The target is a rhodanese-related sulfurtransferase from the Burkholderia cepacia complex.

Target sequence: MTDPLTALQRWYASRCNGVWEHAHGIEIANIDNPGWRVKIDGASDGKPLDLHVERDEMDWISIRATDTAFAGYGGPGNLPELLALAADWIKEA

Starting minibinder sequence: GEDEVDPEEFSLEELEALADVFQDIMDKYGLKESDLQRAKARLRAEGKSERLVRKAEAIFRRMARASPAEAHAILSRLHNLRDRKRQ

Folding the sequences together gives this model.
Amino acid sequence: MTDPLTALQRWYASRCNGVWEHAHGIEIANIDNPGWRVKIDGASDGKPLDLHVERDEMDWISIRATDTAFAGYGGPGNLPELLALAADWIKEA
Amino acid sequence: GEDEVDPEEFSLEELEALADVFQDIMDKYGLKESDLQRAKARLRAEGKSERLVRKAEAIFRRMARASPAEAHAILSRLHNLRDRKRQ
């Protein structure tokens, strides 16, 4: 099983061609809530997903993904889960 | 009663404006009063009606008192309504 971070890195590198990466890619950042945001743009054939789960005040995730873009949010401890979901979403068809 | 956005209540252009504003709030800004004032100013600068501005404020207040997951779910519903109207 490939580590989610390695899978995301490999995907990004495989897409870079001198043009694509100027408008697409992967963004990981903190949000003011507090928590994490994981955004991916520039995919094709992604499986749409609309998932919102709250387990605790500091343990929650929210995913909206289309066939081309993934937007995931979560609490301060939810980064590994967000990366795993993002890696699952970018799997090649 | 329920503060659901009725798709027949809003044009596609109005739903797009609401979704764009709230996406920026959740990605860049926050749910503070200054964020609301920025959102209202943006809608007015884009020529949107005071009716839409009032609805945006109602949505903002609902998101501000919700849990983080629920606030994001509200934003997702706006995107879904806009997408349905595009079809």

All structures and binding outcomes here are computer predictions, not measurements.

What happens when the starting binder, the first working design, takes D27E and A69S?

Result: The pair is predicted to diminish binding. In helix 1, binder Asp27 touches target Arg37, forms a salt bridge with Lys39 and hydrogen-bonds to Tyr73. In helix 4, binder Ala69 rests on target Trp60. The candidate has no reliable bound position, so its contacts are unknown, and it is dropped.

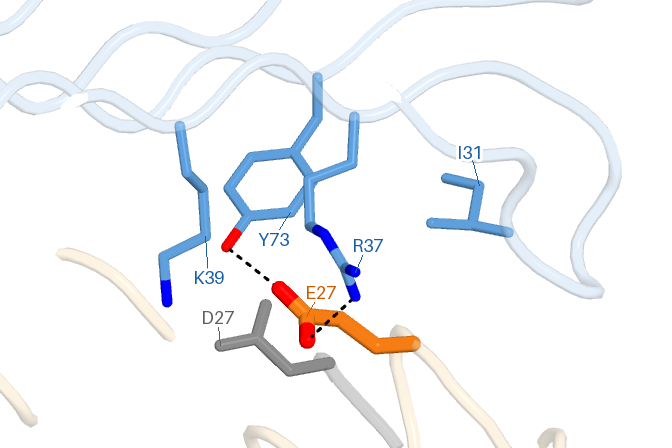
D27E is shown with the old side chain gray, the new one orange, and target Ile31, Arg37, Lys39 and Tyr73 blue. Each close-up shows one of several predicted models, with close polar atoms joined by dashes; the text counts only contacts that most of the models share.

How do A73K and S76Q, both in helix 4, affect binding?

Result: They are predicted to diminish it sharply. Binder Ala73 lies against target His52, while binder Ser76 hydrogen-bonds to target Asp50 and Arg64. Longer side chains may crowd this patch, though no dependable complex emerges to show it. Neither is kept.

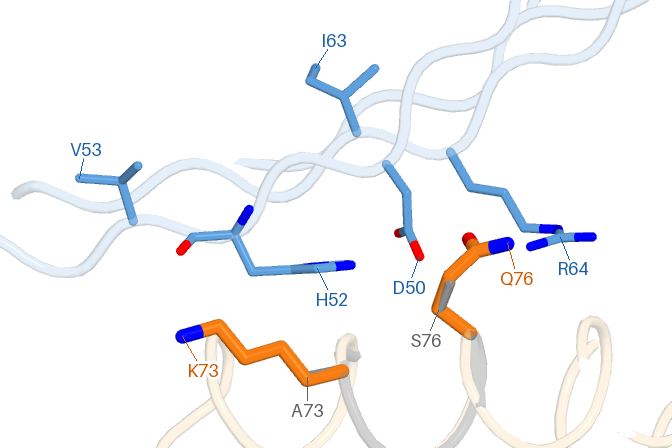
S76Q and A73K are laid onto the earlier pose near target Asp50, His52 and Arg64.

What does S76M do by itself?

Result: This mutation is predicted to diminish binding greatly and is discarded. The binder's placement becomes uncertain. Methionine is larger than serine and lacks the hydroxyl that meets target Asp50 and Arg64, suggesting that a small polar residue suits this site.

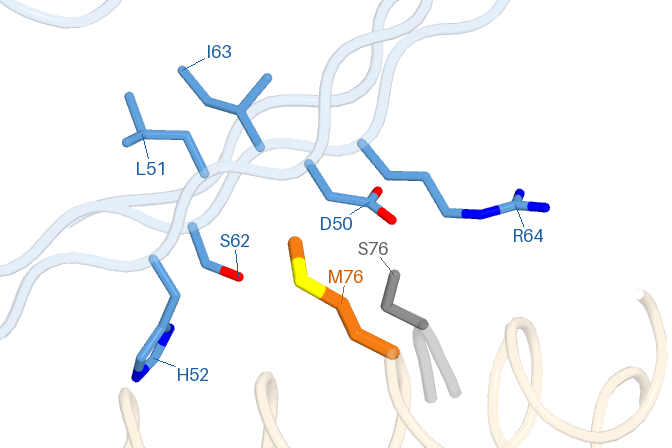
S76M appears with target Asp50, His52, Ser62 and Arg64.

What follows from P68Y and H72M in helix 4?

Result: Together they are predicted to diminish binding, so the working design stands. Binder Tyr68 keeps proline's contact with target Trp60 and adds Asn33. Binder Met72, like histidine, lies against target Trp60, Ser62 and Tyr73. Nearby, binder Ser76 switches a hydrogen bond from target Arg64 to His52. These contacts do not clearly explain the decline.

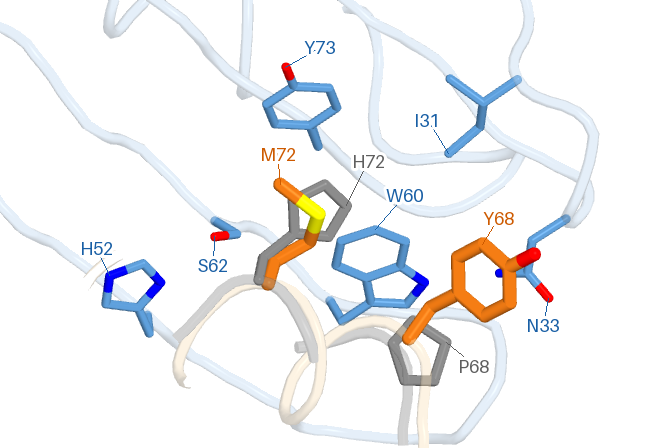
H72M and P68Y are drawn with target Asn33, Trp60, Ser62 and Tyr73.

How does a candidate with A73D and H79Q fare?

Result: Predicted binding is much diminished, and the candidate is set aside. Helix 4 acquires a charge where Ala73 touches target His52 and loses the His79 ring that rests on target Arg64. No clear binding arrangement remains, and either mutation could be responsible.

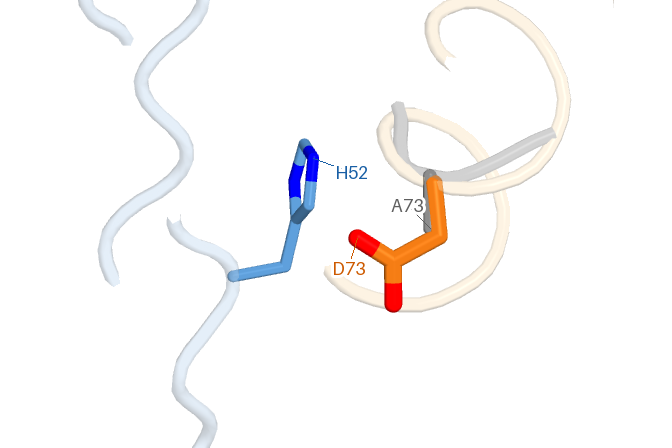
A73D is overlaid on the earlier pose beside target His52.

What if the only mutation is H79F?

Result: H79F is predicted to diminish binding and is not adopted. Where the binder sits is unresolved. Phenylalanine preserves a ring but lacks histidine's nitrogens, so polarity or ring shape may matter beside target Arg64.

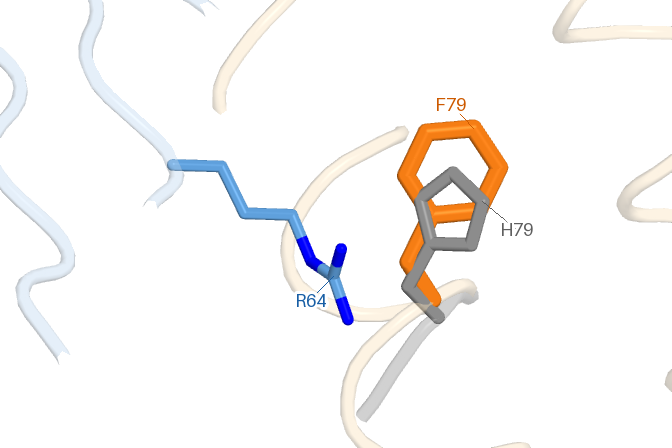
H79F is shown next to target Arg64.

What comes of pairing P68R with N80W in helix 4?

Result: Predicted binding is essentially unchanged, and the working design stays. Binder Arg68 retains proline's contact with target Trp60 and adds hydrogen bonds to Asn33 and Glu54. Binder Trp80 finds no lasting partner, giving up asparagine's hydrogen bond to target Arg64, which also loses its bonds to binder Ser76 and Asp83. Gains at one end of the helix may offset losses at the other.

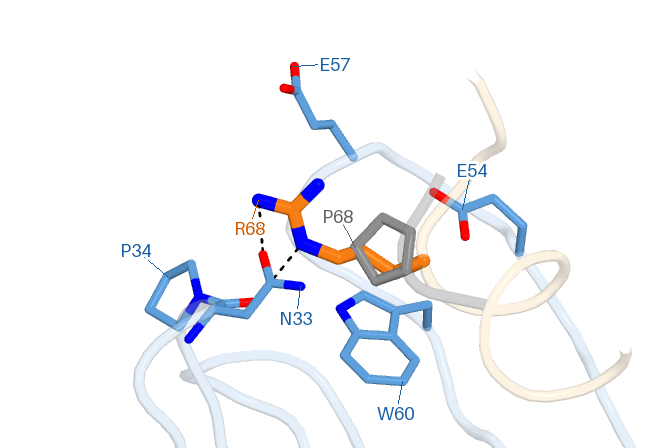
P68R appears among target Asn33, Glu54, Glu57 and Trp60.

How does P68E compare with the working design?

Result: It is predicted to diminish binding severely and is rejected. Binder Pro68 leans on target Trp60, whereas the glutamate candidate cannot be placed reliably. Repulsion from target Glu54 and Glu57 is a plausible cause.

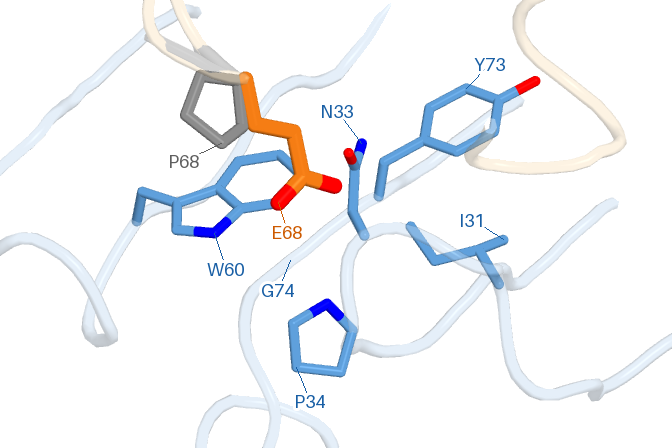
P68E is superimposed on the earlier pose near target Asn33, Trp60 and Tyr73.

What is the effect of S67E with N80E?

Result: Binding is predicted to diminish steeply, so neither is retained. Binder Ser67, in the loop before helix 4, hydrogen-bonds to target Glu54, and binder Asn80 to target Arg64. The new contacts cannot be determined. Binder Glu67 might repel target Glu54, but its effect is not isolated.

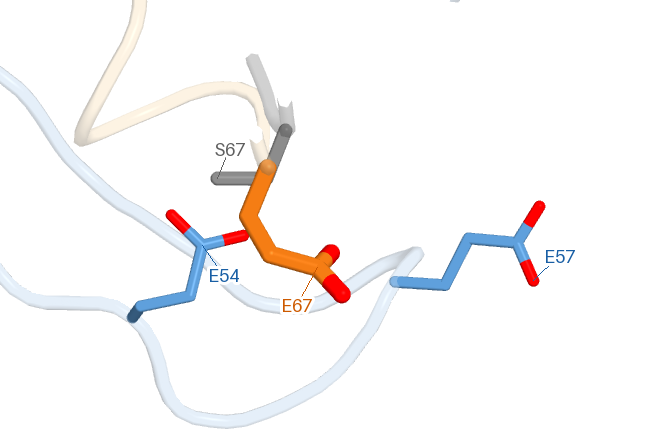
S67E is drawn beside target Glu54 and Glu57.

What happens with S67Q and A69L?

Result: These mutations are predicted to diminish binding greatly and are dropped. They enlarge binder Ser67, which bonds to target Glu54, and binder Ala69, which touches target Trp60. Space may be limited here, although the modelled complex is too uncertain to confirm that.

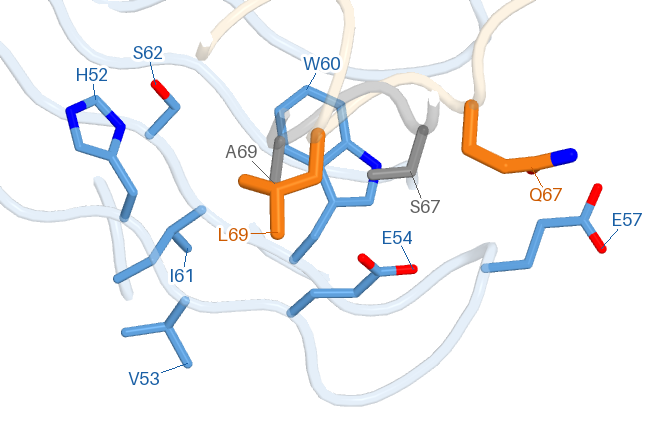
A69L and S67Q appear with target His52, Glu54, Glu57 and Trp60.

How does the binder respond to K32N and H79D?

Result: Its predicted binding diminishes sharply, and the working design holds. Binder Lys32, in a loop, forms a salt bridge with target Asp32 that neutral asparagine cannot reproduce. Aspartate at binder position 79 could in principle pair with target Arg64, histidine's partner, but no trustworthy arrangement emerges.

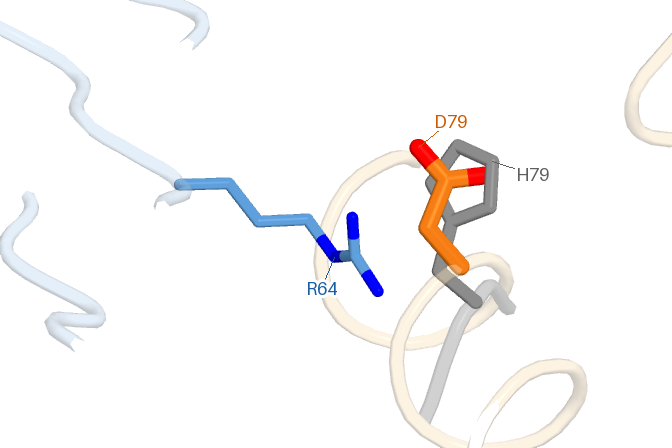
H79D is pictured with target Arg64.

What do D27T and D83N do together?

Result: They are predicted to diminish binding heavily and are not kept. Each removes a binder charge used in a salt bridge, Asp27 with target Lys39 and Asp83 with target Arg64. Those losses may explain why the candidate lacks a well-defined bound position.

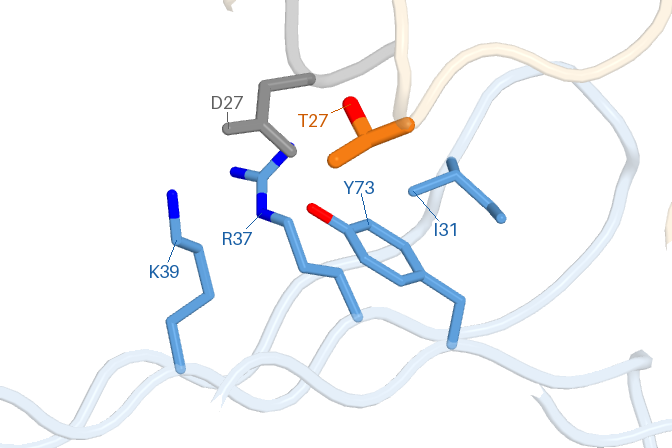
D27T is laid onto the earlier pose near target Arg37, Lys39 and Tyr73.

What about D27E alone?

Result: The mutation is predicted to diminish binding, so binder Asp27 stays. Glutamate keeps the charge but is one carbon longer, and the binder's placement becomes doubtful. The contacts with target Arg37, Lys39 and Tyr73 probably depend on aspartate's reach as well as its charge.

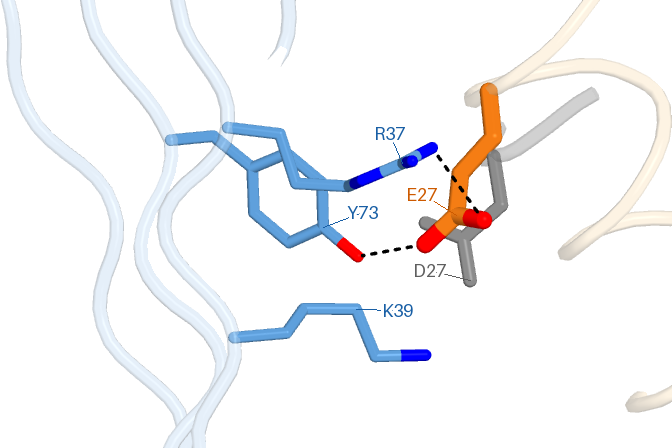
D27E is shown with target Arg37, Lys39 and Tyr73.

How does H72F affect binding?

Result: H72F is predicted to boost binding greatly, and this candidate becomes the working design. Binder Phe72 lies against target Trp60, Ser62 and Tyr73, just as histidine does, while binder Ala69 gains contact with target Glu54. A nonpolar ring likely suits this aromatic patch better. Methionine, tried only alongside P68Y, offers no such flat face.

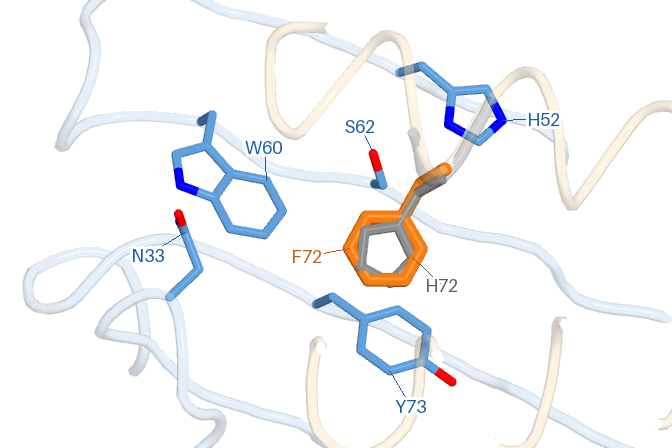
H72F appears among target Asn33, His52, Trp60, Ser62 and Tyr73.

With Phe72 in the binder, what do Q23E and P68N do?

Result: The pair is predicted to boost binding, and both join the working design. In helix 1, binder position 23 trades a hydrogen bond to target Tyr73 for a salt bridge with Lys39. Binder Asn68 still touches target Trp60 and adds hydrogen bonds to Asn33 and the backbone of Glu57. Its own backbone, which unlike proline's can donate a hydrogen bond, engages target Glu54. Binder Tyr29 gains contacts with target Asn33 and Trp60, while binder Ser67 and Ser76 lose hydrogen bonds to target Glu54 and Arg64, respectively. Neither mutation can be credited alone.

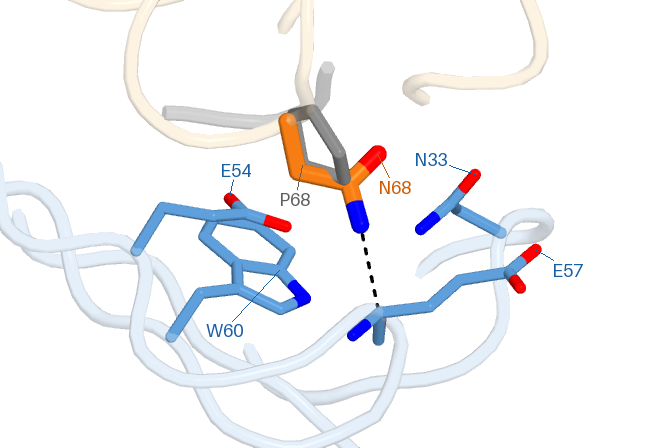
P68N is drawn with target Asn33, Glu54, Glu57 and Trp60.

What does L31T do in the loop after helix 1?

Result: It is predicted to diminish binding and is discarded. Neither leucine nor threonine touches the target consistently, yet binder Tyr29 loses its backbone hydrogen bond to target Asn33 and its contact with Trp60. Leucine may help hold the loop in shape.

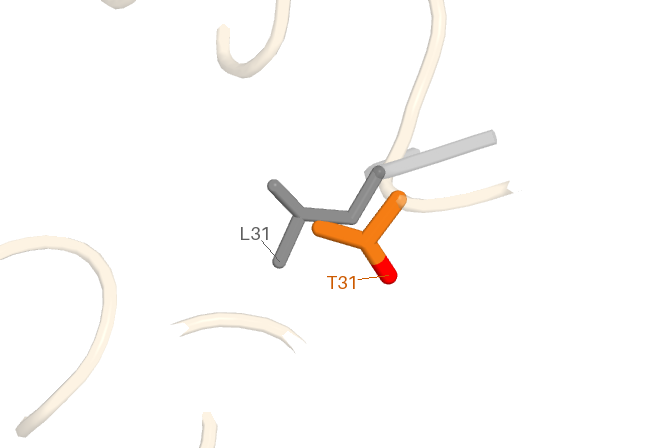
L31T is shown with no target residue near enough to draw.

How does the working design fare with A69L?

Result: Predicted binding is greatly diminished, so alanine stays. Leucine keeps alanine's contacts with target His52, Val53 and Glu54. Elsewhere, however, binder Glu23 loses its salt bridge to target Lys39, binder Tyr29 loses its backbone bond to target Asn33, and binder Asp35 approaches the like-charged target Asp32. The added bulk may shift the whole binder.

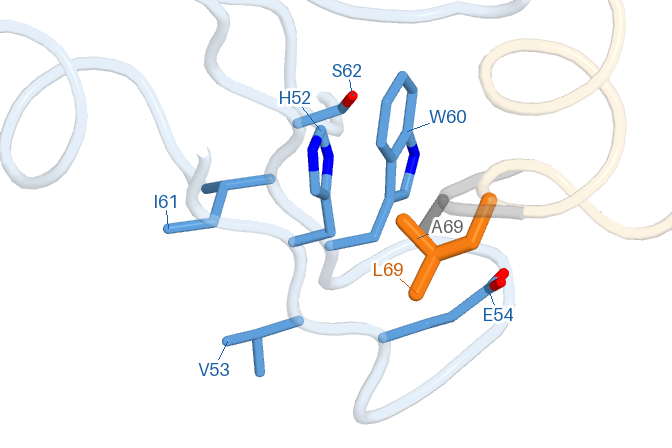
A69L appears beside target His52, Val53, Glu54 and Trp60.

What happens when K28R accompanies L31T?

Result: The combination is predicted to diminish binding and is not adopted. Binder Arg28 keeps lysine's backbone hydrogen bond to target Asp32 and adds a salt bridge, but binder Lys32 loses its own bridge to that residue. Binder Tyr29 again loses its bond to target Asn33, suggesting that the cost of L31T persists.

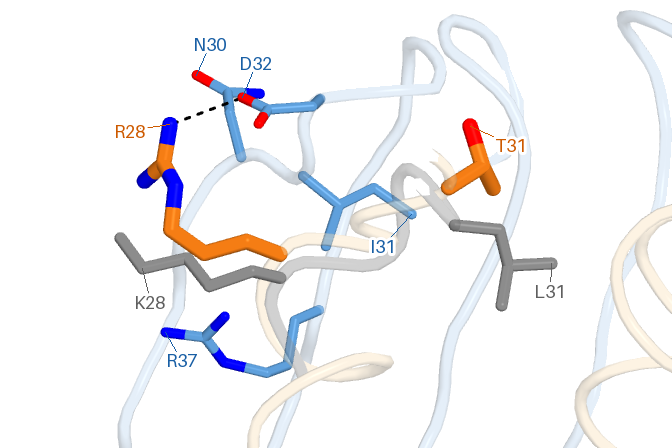
K28R and L31T are shown with target Asn30, Ile31, Asp32 and Arg37.

The best design overall carries Q23E, P68N and H72F, which together are predicted to boost binding greatly over the start.

Final sequence: GEDEVDPEEFSLEELEALADVFEDIMDKYGLKESDLQRAKARLRAEGKSERLVRKAEAIFRRMARASNAEAFAILSRLHNLRDRKRQ

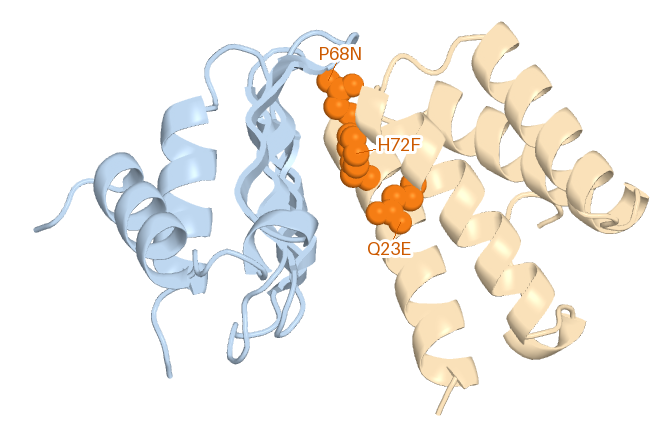
The final complex shows the target in pale blue, the binder in pale orange, and side chains that differ from the start as orange spheres.

For this target, the predictions favor phenylalanine at binder position 72, against target Trp60, Ser62 and Tyr73. They favor small binder residues around it: Ala69 and Ala73 by target His52, and Ser76 bonding to target Asp50. Binder Asn68, which hydrogen-bonds at the start of helix 4, is favored together with Glu23, which joins Asp27 in pairing with target Lys39. The preferred binder also keeps Leu31 near its Tyr29 contacts, Lys32 opposite target Asp32, and polar His79, Asn80 and Asp83 around target Arg64.

The predictions disfavor bulk at binder positions 69 and 76, glutamate at 27 or 68, phenylalanine at 79 and threonine at 31. Larger or charged residues at 67 and 73 also look unfavorable, as does removing the charges at 27, 32 and 83, though that evidence comes only from paired mutations.